Scientist: The target is a helix-turn-helix type 11 domain-containing protein from Chloroflexota, possibly just one domain of it: MGRRPSQGRLDKYEEIIPEHPDTIRPSQIAQFLQVSRSTVQRDLPALEEQGTLLIEDNRGLLSLFRRRG

The starting binder is an antibody Fv, with each chain numbered sequentially: VH: QVQLVQSGAEVKKPGASVKVSCKASGYTSTSPLMNWVRQAPGQGLEWIGWIHRFVDLTKYNEKFKGRVTMTRDTSISTAYMELSRLRSDDTAVYYCATLVRTGPYRHSYWGQGTLVTVSS VL: DIQMTQSPSSLSASVGDRVTITCKASQNVYEYLAWFQQKPGKAPKALIYSASSLLSGVPSRFSGSGSGTDFTLTISSLQPEDFATYYCQQRLGGTRTFGQGTKLEIK

Computed backbone of the complex, before any changes:
């Protein structure tokens, strides 16, 4: 079943992921959303498609990237 | 429309602990981190740490590590900062603060401050 | 530990003046630098994040520049309400360090 994540779940990523250079672990996101860590990883492309830009560091930690206006 | 309301002033003896609360209201936007900052009388700002509002994630200034504990109660939108083994140079106004994102816009919100006085 | 040193520690200026306050980091903090304003008896407020991005509601006479170790806050035409203490703050690696502050007084 090729399931697109709900918009409600996608919106929560921007709520909980801090802006760069502050970071959060994917496992902490998974715990908050009550989904598997693999689900978080599969959600990332959908976030980028809607314009949510993420930075993943070399330890797999996530942060939001925002361009200066 | 975010408002941060802190608990009232406290007077403590050296060696005691203090727990300051910060209740957030009007939260409908992205603001995942709550910072704690203090200011001793006539002095500059000193960052104590931050706590994530939703997950068990904190970052402490190393100066306070071992004496500071930050917690939260998400059911009442309240963050807490507890400082133990107080000494006279912990006398300061303690602030909670957050940066709220609304689309491309950013807004700075600070609590009113909580004076903690440590004296014998 | 990253130290933040502001210059000058205090200055006096007149309404309409162009004011420049500098902040130097002890190591590269890239663009992760914020500026704060604090008026007497009030909580601080953030003015600038990421070295040069203004927060909402901050007048356009405020600007920030720099990257790496050297940063500048500029007020292009000083107004009466701008007399305050200004702090820079580094934000690299999840930690925060304030500079010691710059007090701006009316001449």
């Amino acid at each position: 079943m090729g399931r697109r994540p709900s918009q409600g779940r996608l919106d929560k990523y921007e709520e909980i992921i801090p802006e760069h250079p502050d970071t959060i672990r994917p496992s902490q996101i998974a715990q908050f959303l009550q989904v598997s860590r693999s689900t978080v990883q599969r959600d990332l492309p959908a976030l980028e498609e809607q314009g949510t830009l993420l930075i993943e560091d070399n330890r797999g930690l996530l942060s939001l990237f925002r361009r200066r206006g | 429309q975010v408002q941060l309301v802190q608990s009232g002033a406290e007077v403590k003896k050296p060696g005691a602990s203090v727990k300051v609360s910060c209740k957030a209201s009007g939260y409908t936007s992205t603001s995942p981190l709550m910072n704690w900052v203090r200011q001793a009388p006539g002095q500059g700002l000193e960052w104590i740490g931050w706590i994530h509002r939703f997950v068990d994630l904190t970052k402490y200034n190393e100066k306070f590590k071992g004496r500071v504990t930050m917690t939260r109660d998400t059911s009442i939108s309240t963050a807490y900062m507890e400082l133990s083994r107080l000494r006279s140079d912990d006398t300061a106004v303690y602030y909670c603060a957050t940066l709220v994102r609304t689309g491309p816009y950013r807004h700075s919100y600070w609590g009113q401050g909580t004076l903690v006085t440590v004296s014998s | 530990d990253i130290q933040m040193t502001q210059s000058p520690s205090s200055l006096s200026a007149s309404v309409g003046d162009r004011v420049t306050i500098t902040c130097k980091a002890s190591q590269n903090v890239y663009e992760y630098l914020a500026w704060f304003q604090q008026k007497p008896g009030k909580a601080p407020k953030a003015l600038i994040y990421s070295a040069s991005s203004l927060l909402s509601g901050v007048p356009s006479r405020f600007s920030g520049s720099g990257s790496g170790t050297d940063f500048t806050l500029t007020i292009s035409s000083l107004q009466p309400e701008d007399f305050a203490t200004y702090y820079c703050q580094q934000r690299l690696g999840g930690t925060r360090t304030f500079g010691q502050g710059t007090k701006l007084e009316i001449k």

Where does it sit?

Colleague: On the target's loop from Ile17 to Ile24 and the helices on either side, with Arg66 nearby. The structures here are predicted, and every verdict on binding is computed from them, not measured.

Scientist: Take isoleucine in place of heavy Leu33, phenylalanine in place of heavy Leu57 and glycine in place of light Ser53. Leu33 rests on target Pro18 and Asp22, Leu57 on Ile24, and Ser53 grazes Arg68. Would this mutant hold on more firmly?

Colleague: No, far less firmly, by prediction, and it has no reliable pose. The leucine sites may be sensitive to shape, but no single substitution can be blamed.

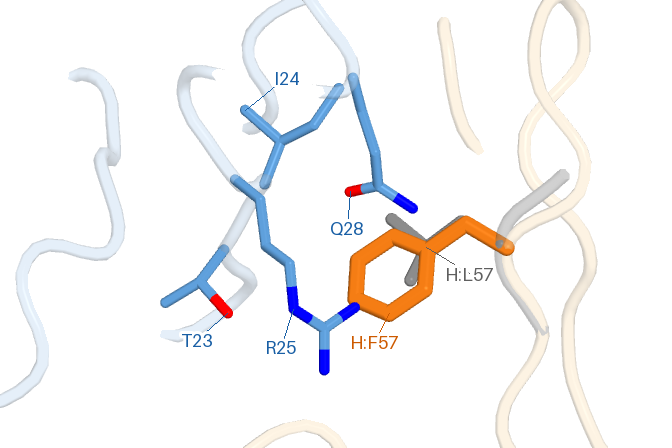
Phenylalanine in place of heavy Leu57 near target Thr23, Ile24, Arg25 and Gln28, with the old side chain gray, the new one orange and the target blue. Only one of the repeated predictions is pictured each time, with dashes for its possible hydrogen bonds; the text goes by what most predictions agree on, which may be fewer bonds.

Scientist: Consider histidine in place of heavy Phe54, isoleucine in place of heavy Leu57 and threonine in place of light Ser53. Phe54 lies against target Glu15, Ile16 and Phe32, while the others meet Ile24 and Arg68 as before. Is it true that recognition would suffer?

Colleague: True, it is predicted to suffer badly, again with no dependable pose. A smaller, more polar histidine may cover Ile16 and Phe32 poorly, though the other substitutions could contribute.

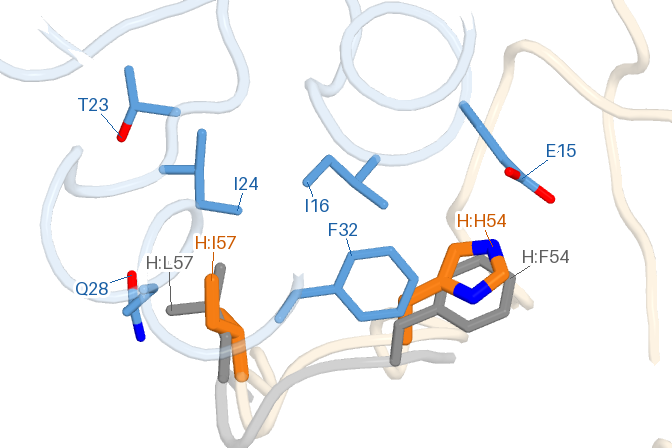
Histidine in place of heavy Phe54 and isoleucine in place of heavy Leu57, near target Glu15, Ile16, Ile24 and Phe32.

Scientist: Light Arg96 forms a salt bridge with target Asp22. Explain what lysine in its place does.

Colleague: It leaves predicted binding about unchanged, so the parent sequence stays. Lysine keeps the bridge, suggesting that either positive side chain serves. Heavy Trp50 gains packing and a hydrogen bond with Asp22, while heavy Pro32 loses target Pro18.

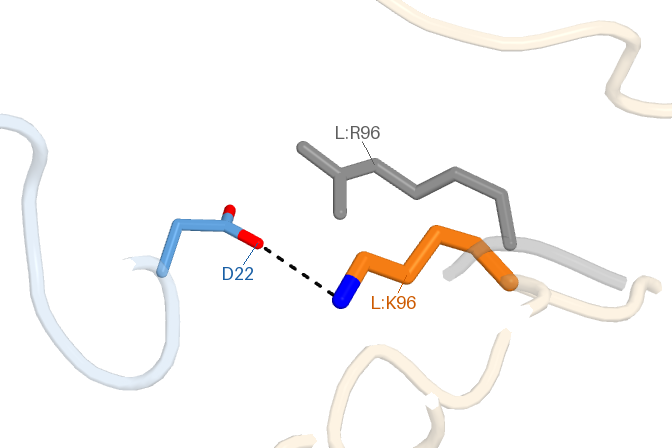
Lysine in place of light Arg96, beside target Asp22.

Scientist: Heavy Arg101 hydrogen-bonds to the backbone of target Glu14, packs and pairs charges with Glu19, and lies near Arg66. If I put threonine in its place, what happens?

Colleague: Predicted binding increases, and this becomes the parent sequence. Threonine hydrogen-bonds to Glu19 and packs against Arg66, probably relieving repulsion between the two arginines. Heavy Arg106 also gains a hydrogen bond to the target's Arg67 backbone, while light Glu31 forms a salt bridge with Arg68 and light Tyr49 leans on it.

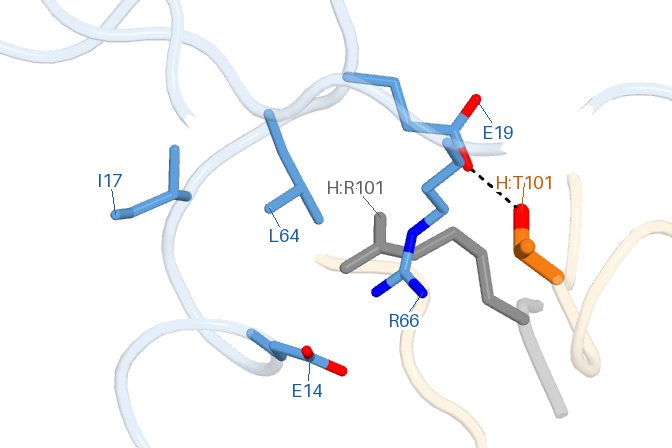
Threonine in place of heavy Arg101, near target Glu14, Glu19 and Arg66.

Scientist: Next, tryptophan in place of heavy Phe54, tyrosine in place of heavy Arg106 and lysine in place of light Gly94. Phe54 covers the target's Ile16 patch, Arg106 engages Glu19 and the Arg67 backbone, and Gly94 brushes Asp22. Would the grip be firmer?

Colleague: No, the predicted grip is much weaker, and no trustworthy pose emerges. Tyrosine cannot keep the salt bridge to Glu19, and the other two add bulk. Any of these could be responsible.

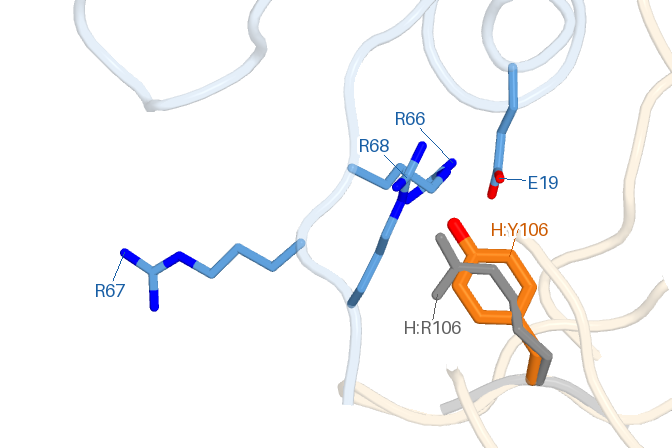
Tyrosine in place of heavy Arg106, laid onto the parent's pose near target Glu19, Arg66, Arg67 and Arg68.

Scientist: Light Leu92 only skims target Pro21. Glutamine in its place would impair recognition: true?

Colleague: Not true. Predicted recognition improves, and the substitution is kept. Glutamine still just skims Pro21. Heavy Thr30 gains packing on target Glu14 and a hydrogen bond to Arg66, but heavy Arg106 nears Arg66's like charge and loses its Arg67 bond, and light Tyr49 leaves Arg68. These mixed changes offer no clear explanation.

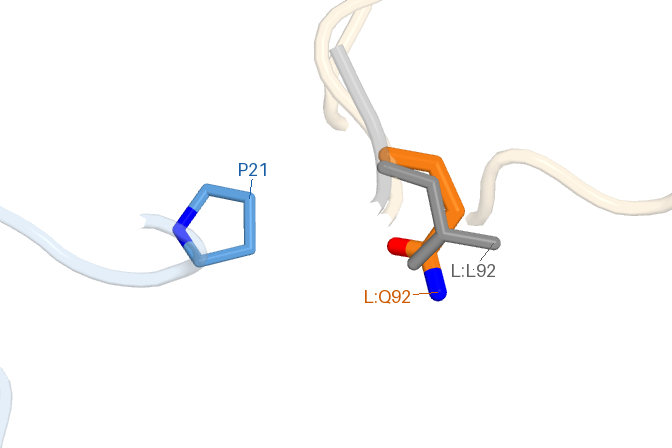
Glutamine in place of light Leu92, beside target Pro21.

Scientist: Explain the effect of histidine in place of heavy Trp50 with phenylalanine in place of heavy Leu57. Trp50 has slight contact with target Asp22, and Leu57 now rests on Ile24 and Gln28.

Colleague: They greatly impair predicted binding. Histidine remains at the edge of Asp22, while phenylalanine trades both of leucine's partners for Thr23. The ring may fit poorly where leucine sat, but losing tryptophan could matter too.

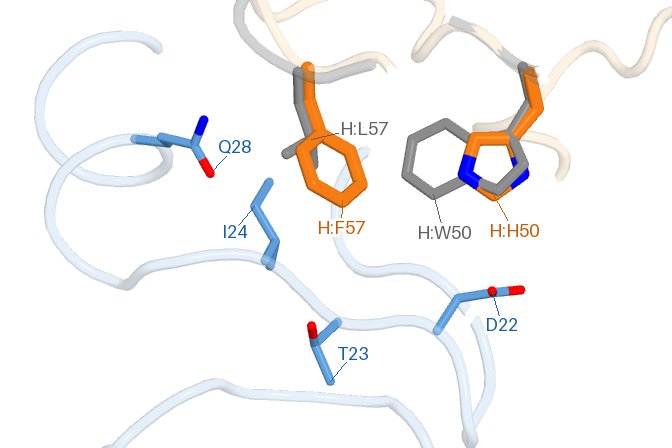
Phenylalanine in place of heavy Leu57 and histidine in place of heavy Trp50, near target Asp22, Thr23, Ile24 and Gln28.

Scientist: Suppose I introduce only isoleucine in place of light Gly94, which brushes target Asp22. What happens?

Colleague: Predicted binding falls sharply, leaving no credible pose. Here one substitution is responsible. The loop may need glycine's backbone freedom or have no room for a side chain, which would also fit the earlier mutant with lysine there.

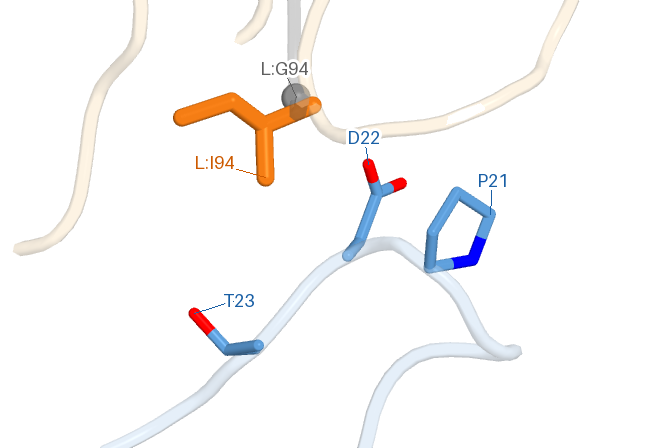
Isoleucine in place of light Gly94, near target Pro21, Asp22 and Thr23.

Scientist: Take leucine in place of heavy Gly103, asparagine in place of light Gly94 and lysine in place of light Arg96. Gly103 has no lasting target contact, Gly94 borders target Asp22 and Arg96 pairs with it. Would the binder hold more firmly?

Colleague: No, far less firmly in the predictions. Leucine packs on target Arg66, lysine keeps the bridge, and asparagine finds no stable partner. Heavy Thr30 loses Glu14 and Arg66, and heavy Arg106 moves clear of Arg66. Given the isoleucine result, losing Gly94 is the likeliest cause.

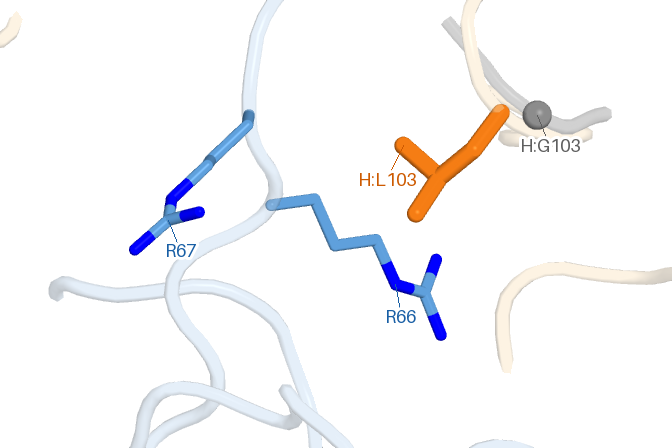
Leucine in place of heavy Gly103, near target Arg66 and Arg67.

Scientist: Now valine in place of heavy Leu57, glycine in place of light Ser50 and methionine in place of light Gln92. The old residues lie against target Ile24 and Gln28, against Arg68, and just beside Pro21, respectively. Recognition would be impaired: true?

Colleague: True, predicted recognition declines. Valine keeps Gln28 but loses Ile24, and methionine makes no regular contact. Glycine's backbone hydrogen-bonds to Arg68, where light Tyr49 also packs. Heavy Asp56 loses its backbone bond to Gln28, and heavy Thr30 loses Glu14. Valine may be too short, though its effect isn't isolated.

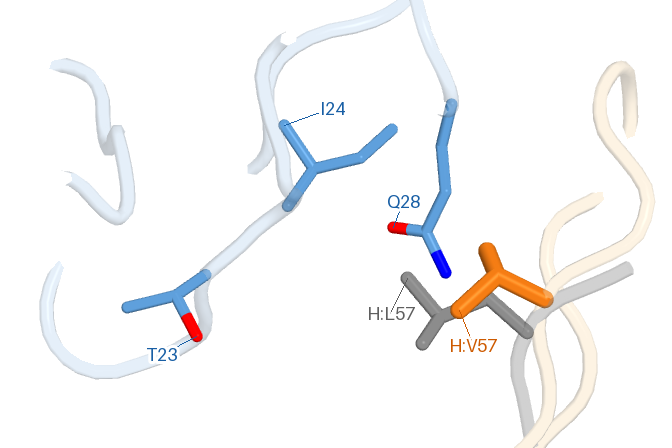
Valine in place of heavy Leu57, near target Thr23, Ile24 and Gln28.

Scientist: What does lysine in place of heavy Pro104 do alongside glycine in place of light Ser50? Pro104 grazes target Gly69, and Ser50 rests on Arg68.

Colleague: Predicted binding is essentially unchanged, and neither is kept. Lysine only brushes Arg67 and Gly69, while glycine loosens contact with Arg68 and light Tyr49 packs there. Both positions seem tolerant, which points to valine or methionine as the previous mutant's problem.

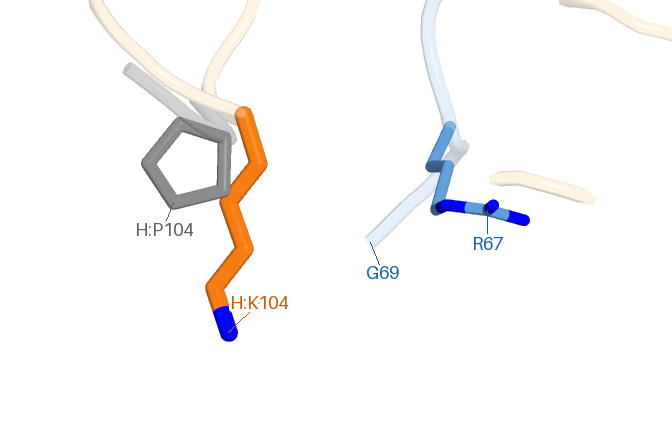
Lysine in place of heavy Pro104, near target Arg67 and Gly69.

Scientist: Say I introduce isoleucine in place of heavy His52 and histidine in place of heavy Asp56. His52 packs on target Ile16 and hydrogen-bonds to its backbone, while Asp56's backbone bonds to Gln28. What happens?

Colleague: Predicted binding drops steeply, with no convincing pose. Isoleucine's side chain cannot make His52's hydrogen bond, a plausible cause, though replacing Asp56 might also disturb the loop.

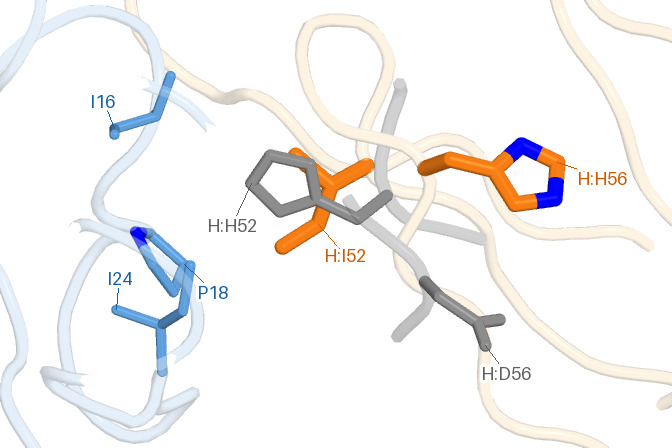
Isoleucine in place of heavy His52 and histidine in place of heavy Asp56, near target Ile16, Pro18 and Ile24.

Scientist: Light Glu31 has a salt bridge to target Arg68, and light Arg91 has one to Asp22. With glycine in place of Glu31 and asparagine in place of Arg91, would the hold be firmer?

Colleague: No, it is predicted to be about as firm, so the parent sequence stands. Both bridges vanish, asparagine merely skims target Pro21, and heavy Thr30 loses Glu14 and Arg66. The bridges seem dispensable, perhaps because light Arg96 is still available to Asp22 and water weakens exposed charge pairs.

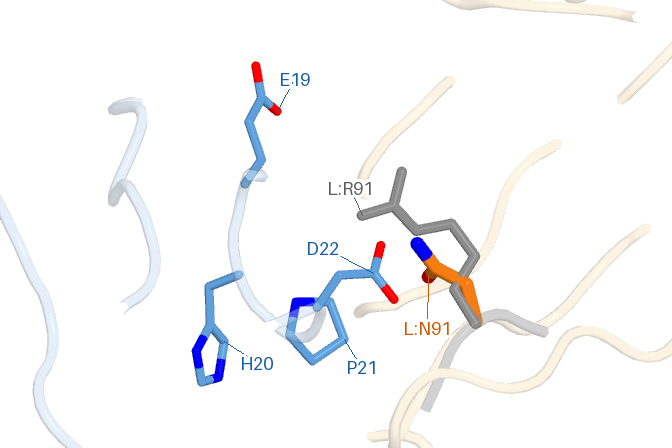
Asparagine in place of light Arg91, near target Glu19, His20, Pro21 and Asp22.

Scientist: Consider glycine in place of heavy Ser31, leucine in place of heavy Gly103 and lysine in place of light Arg96. The first two positions have no persistent target contact, and Arg96 pairs with target Asp22. Is it true that recognition would worsen?

Colleague: Not true. It is predicted to improve, and all three carry forward. Glycine grazes target Glu15, leucine grazes Arg66, and lysine keeps the bridge. Heavy Trp50 packs on Asp22, while heavy Thr30 loses Glu14 and Arg66 and heavy Pro32 loses Pro18. No one substitution earns the credit, but seeing this leucine and lysine tolerated adds to the suspicion about asparagine at light 94.

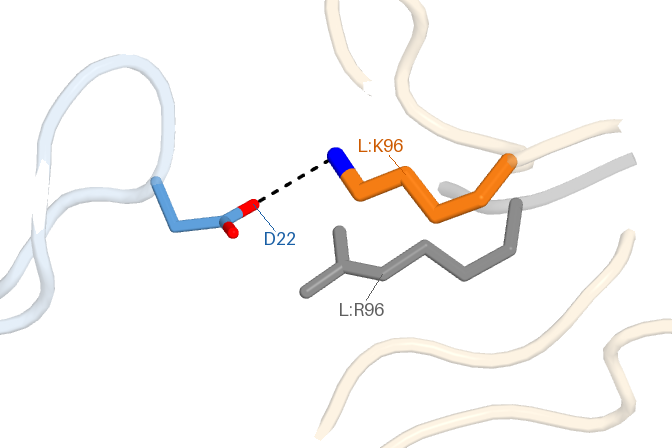
Lysine in place of light Arg96, shown with target Asp22.

Scientist: Explain what asparagine does in place of both light Tyr49, in the framework, and light Ser53. Neither consistently touches the target in the current parent sequence.

Colleague: The pair enhances predicted binding and is kept. Neither asparagine makes lasting target contact, but heavy Val55 gains packing on target Phe32, and heavy Tyr105 on Arg67. The effect is presumably indirect, and the contacts don't reveal how it arises.

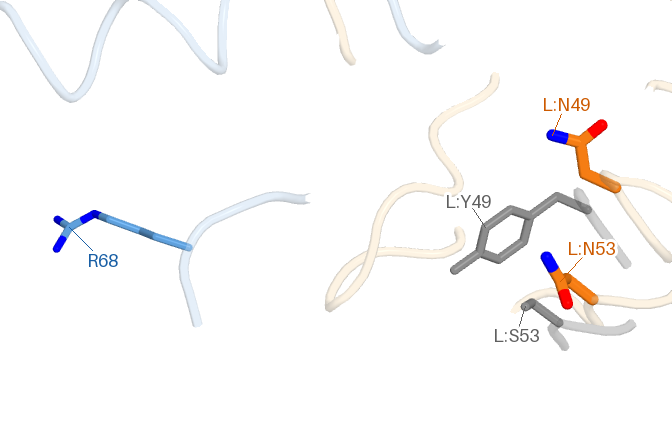
Asparagine in place of light Tyr49 and light Ser53, near target Arg68.

Scientist: Which design is best overall?

Colleague: That last mutant, which has a confidently modelled interface and is predicted to bind far better than the start. It carries heavy Gly31, Thr101 and Leu103, and light Asn49, Asn53, Gln92 and Lys96: VH: QVQLVQSGAEVKKPGASVKVSCKASGYTSTGPLMNWVRQAPGQGLEWIGWIHRFVDLTKYNEKFKGRVTMTRDTSISTAYMELSRLRSDDTAVYYCATLVTTLPYRHSYWGQGTLVTVSS VL: DIQMTQSPSSLSASVGDRVTITCKASQNVYEYLAWFQQKPGKAPKALINSASNLLSGVPSRFSGSGSGTDFTLTISSLQPEDFATYYCQQRQGGTKTFGQGTKLEIK

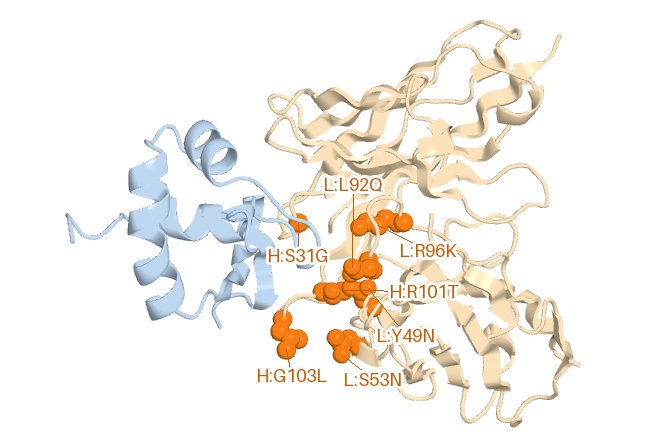
The whole final complex, with the target pale blue, the binder pale orange and side chains that differ from the start as orange spheres.

Scientist: So what does this target want from a binder?

Colleague: The predictions favor nonpolar cover for target Ile16, Pro18, Ile24 and Phe32, supplied by heavy Pro32, Leu33, Phe54, Val55 and Leu57. Heavy His52 adds a hydrogen bond to the Ile16 backbone, and heavy Asp56's backbone bonds to Gln28. Target Asp22 suits a positive side chain at light 96, with heavy Trp50 alongside, while light Tyr32 holds His20 and Pro21.

At target Glu19, they favor small, neutral hydrogen-bonding residues, heavy Thr101 and Thr102. The latter, never varied, also packs on Leu64, Phe65 and Arg67, and heavy Pro104 and Tyr105 rest on Arg67. They favor glutamine over leucine at light 92, too.

They argue against arginine at heavy 101, close to target Arg66, and against replacing light Gly94. Changing heavy His52, Phe54 or Leu57 also looks risky, though that evidence comes only from combined substitutions.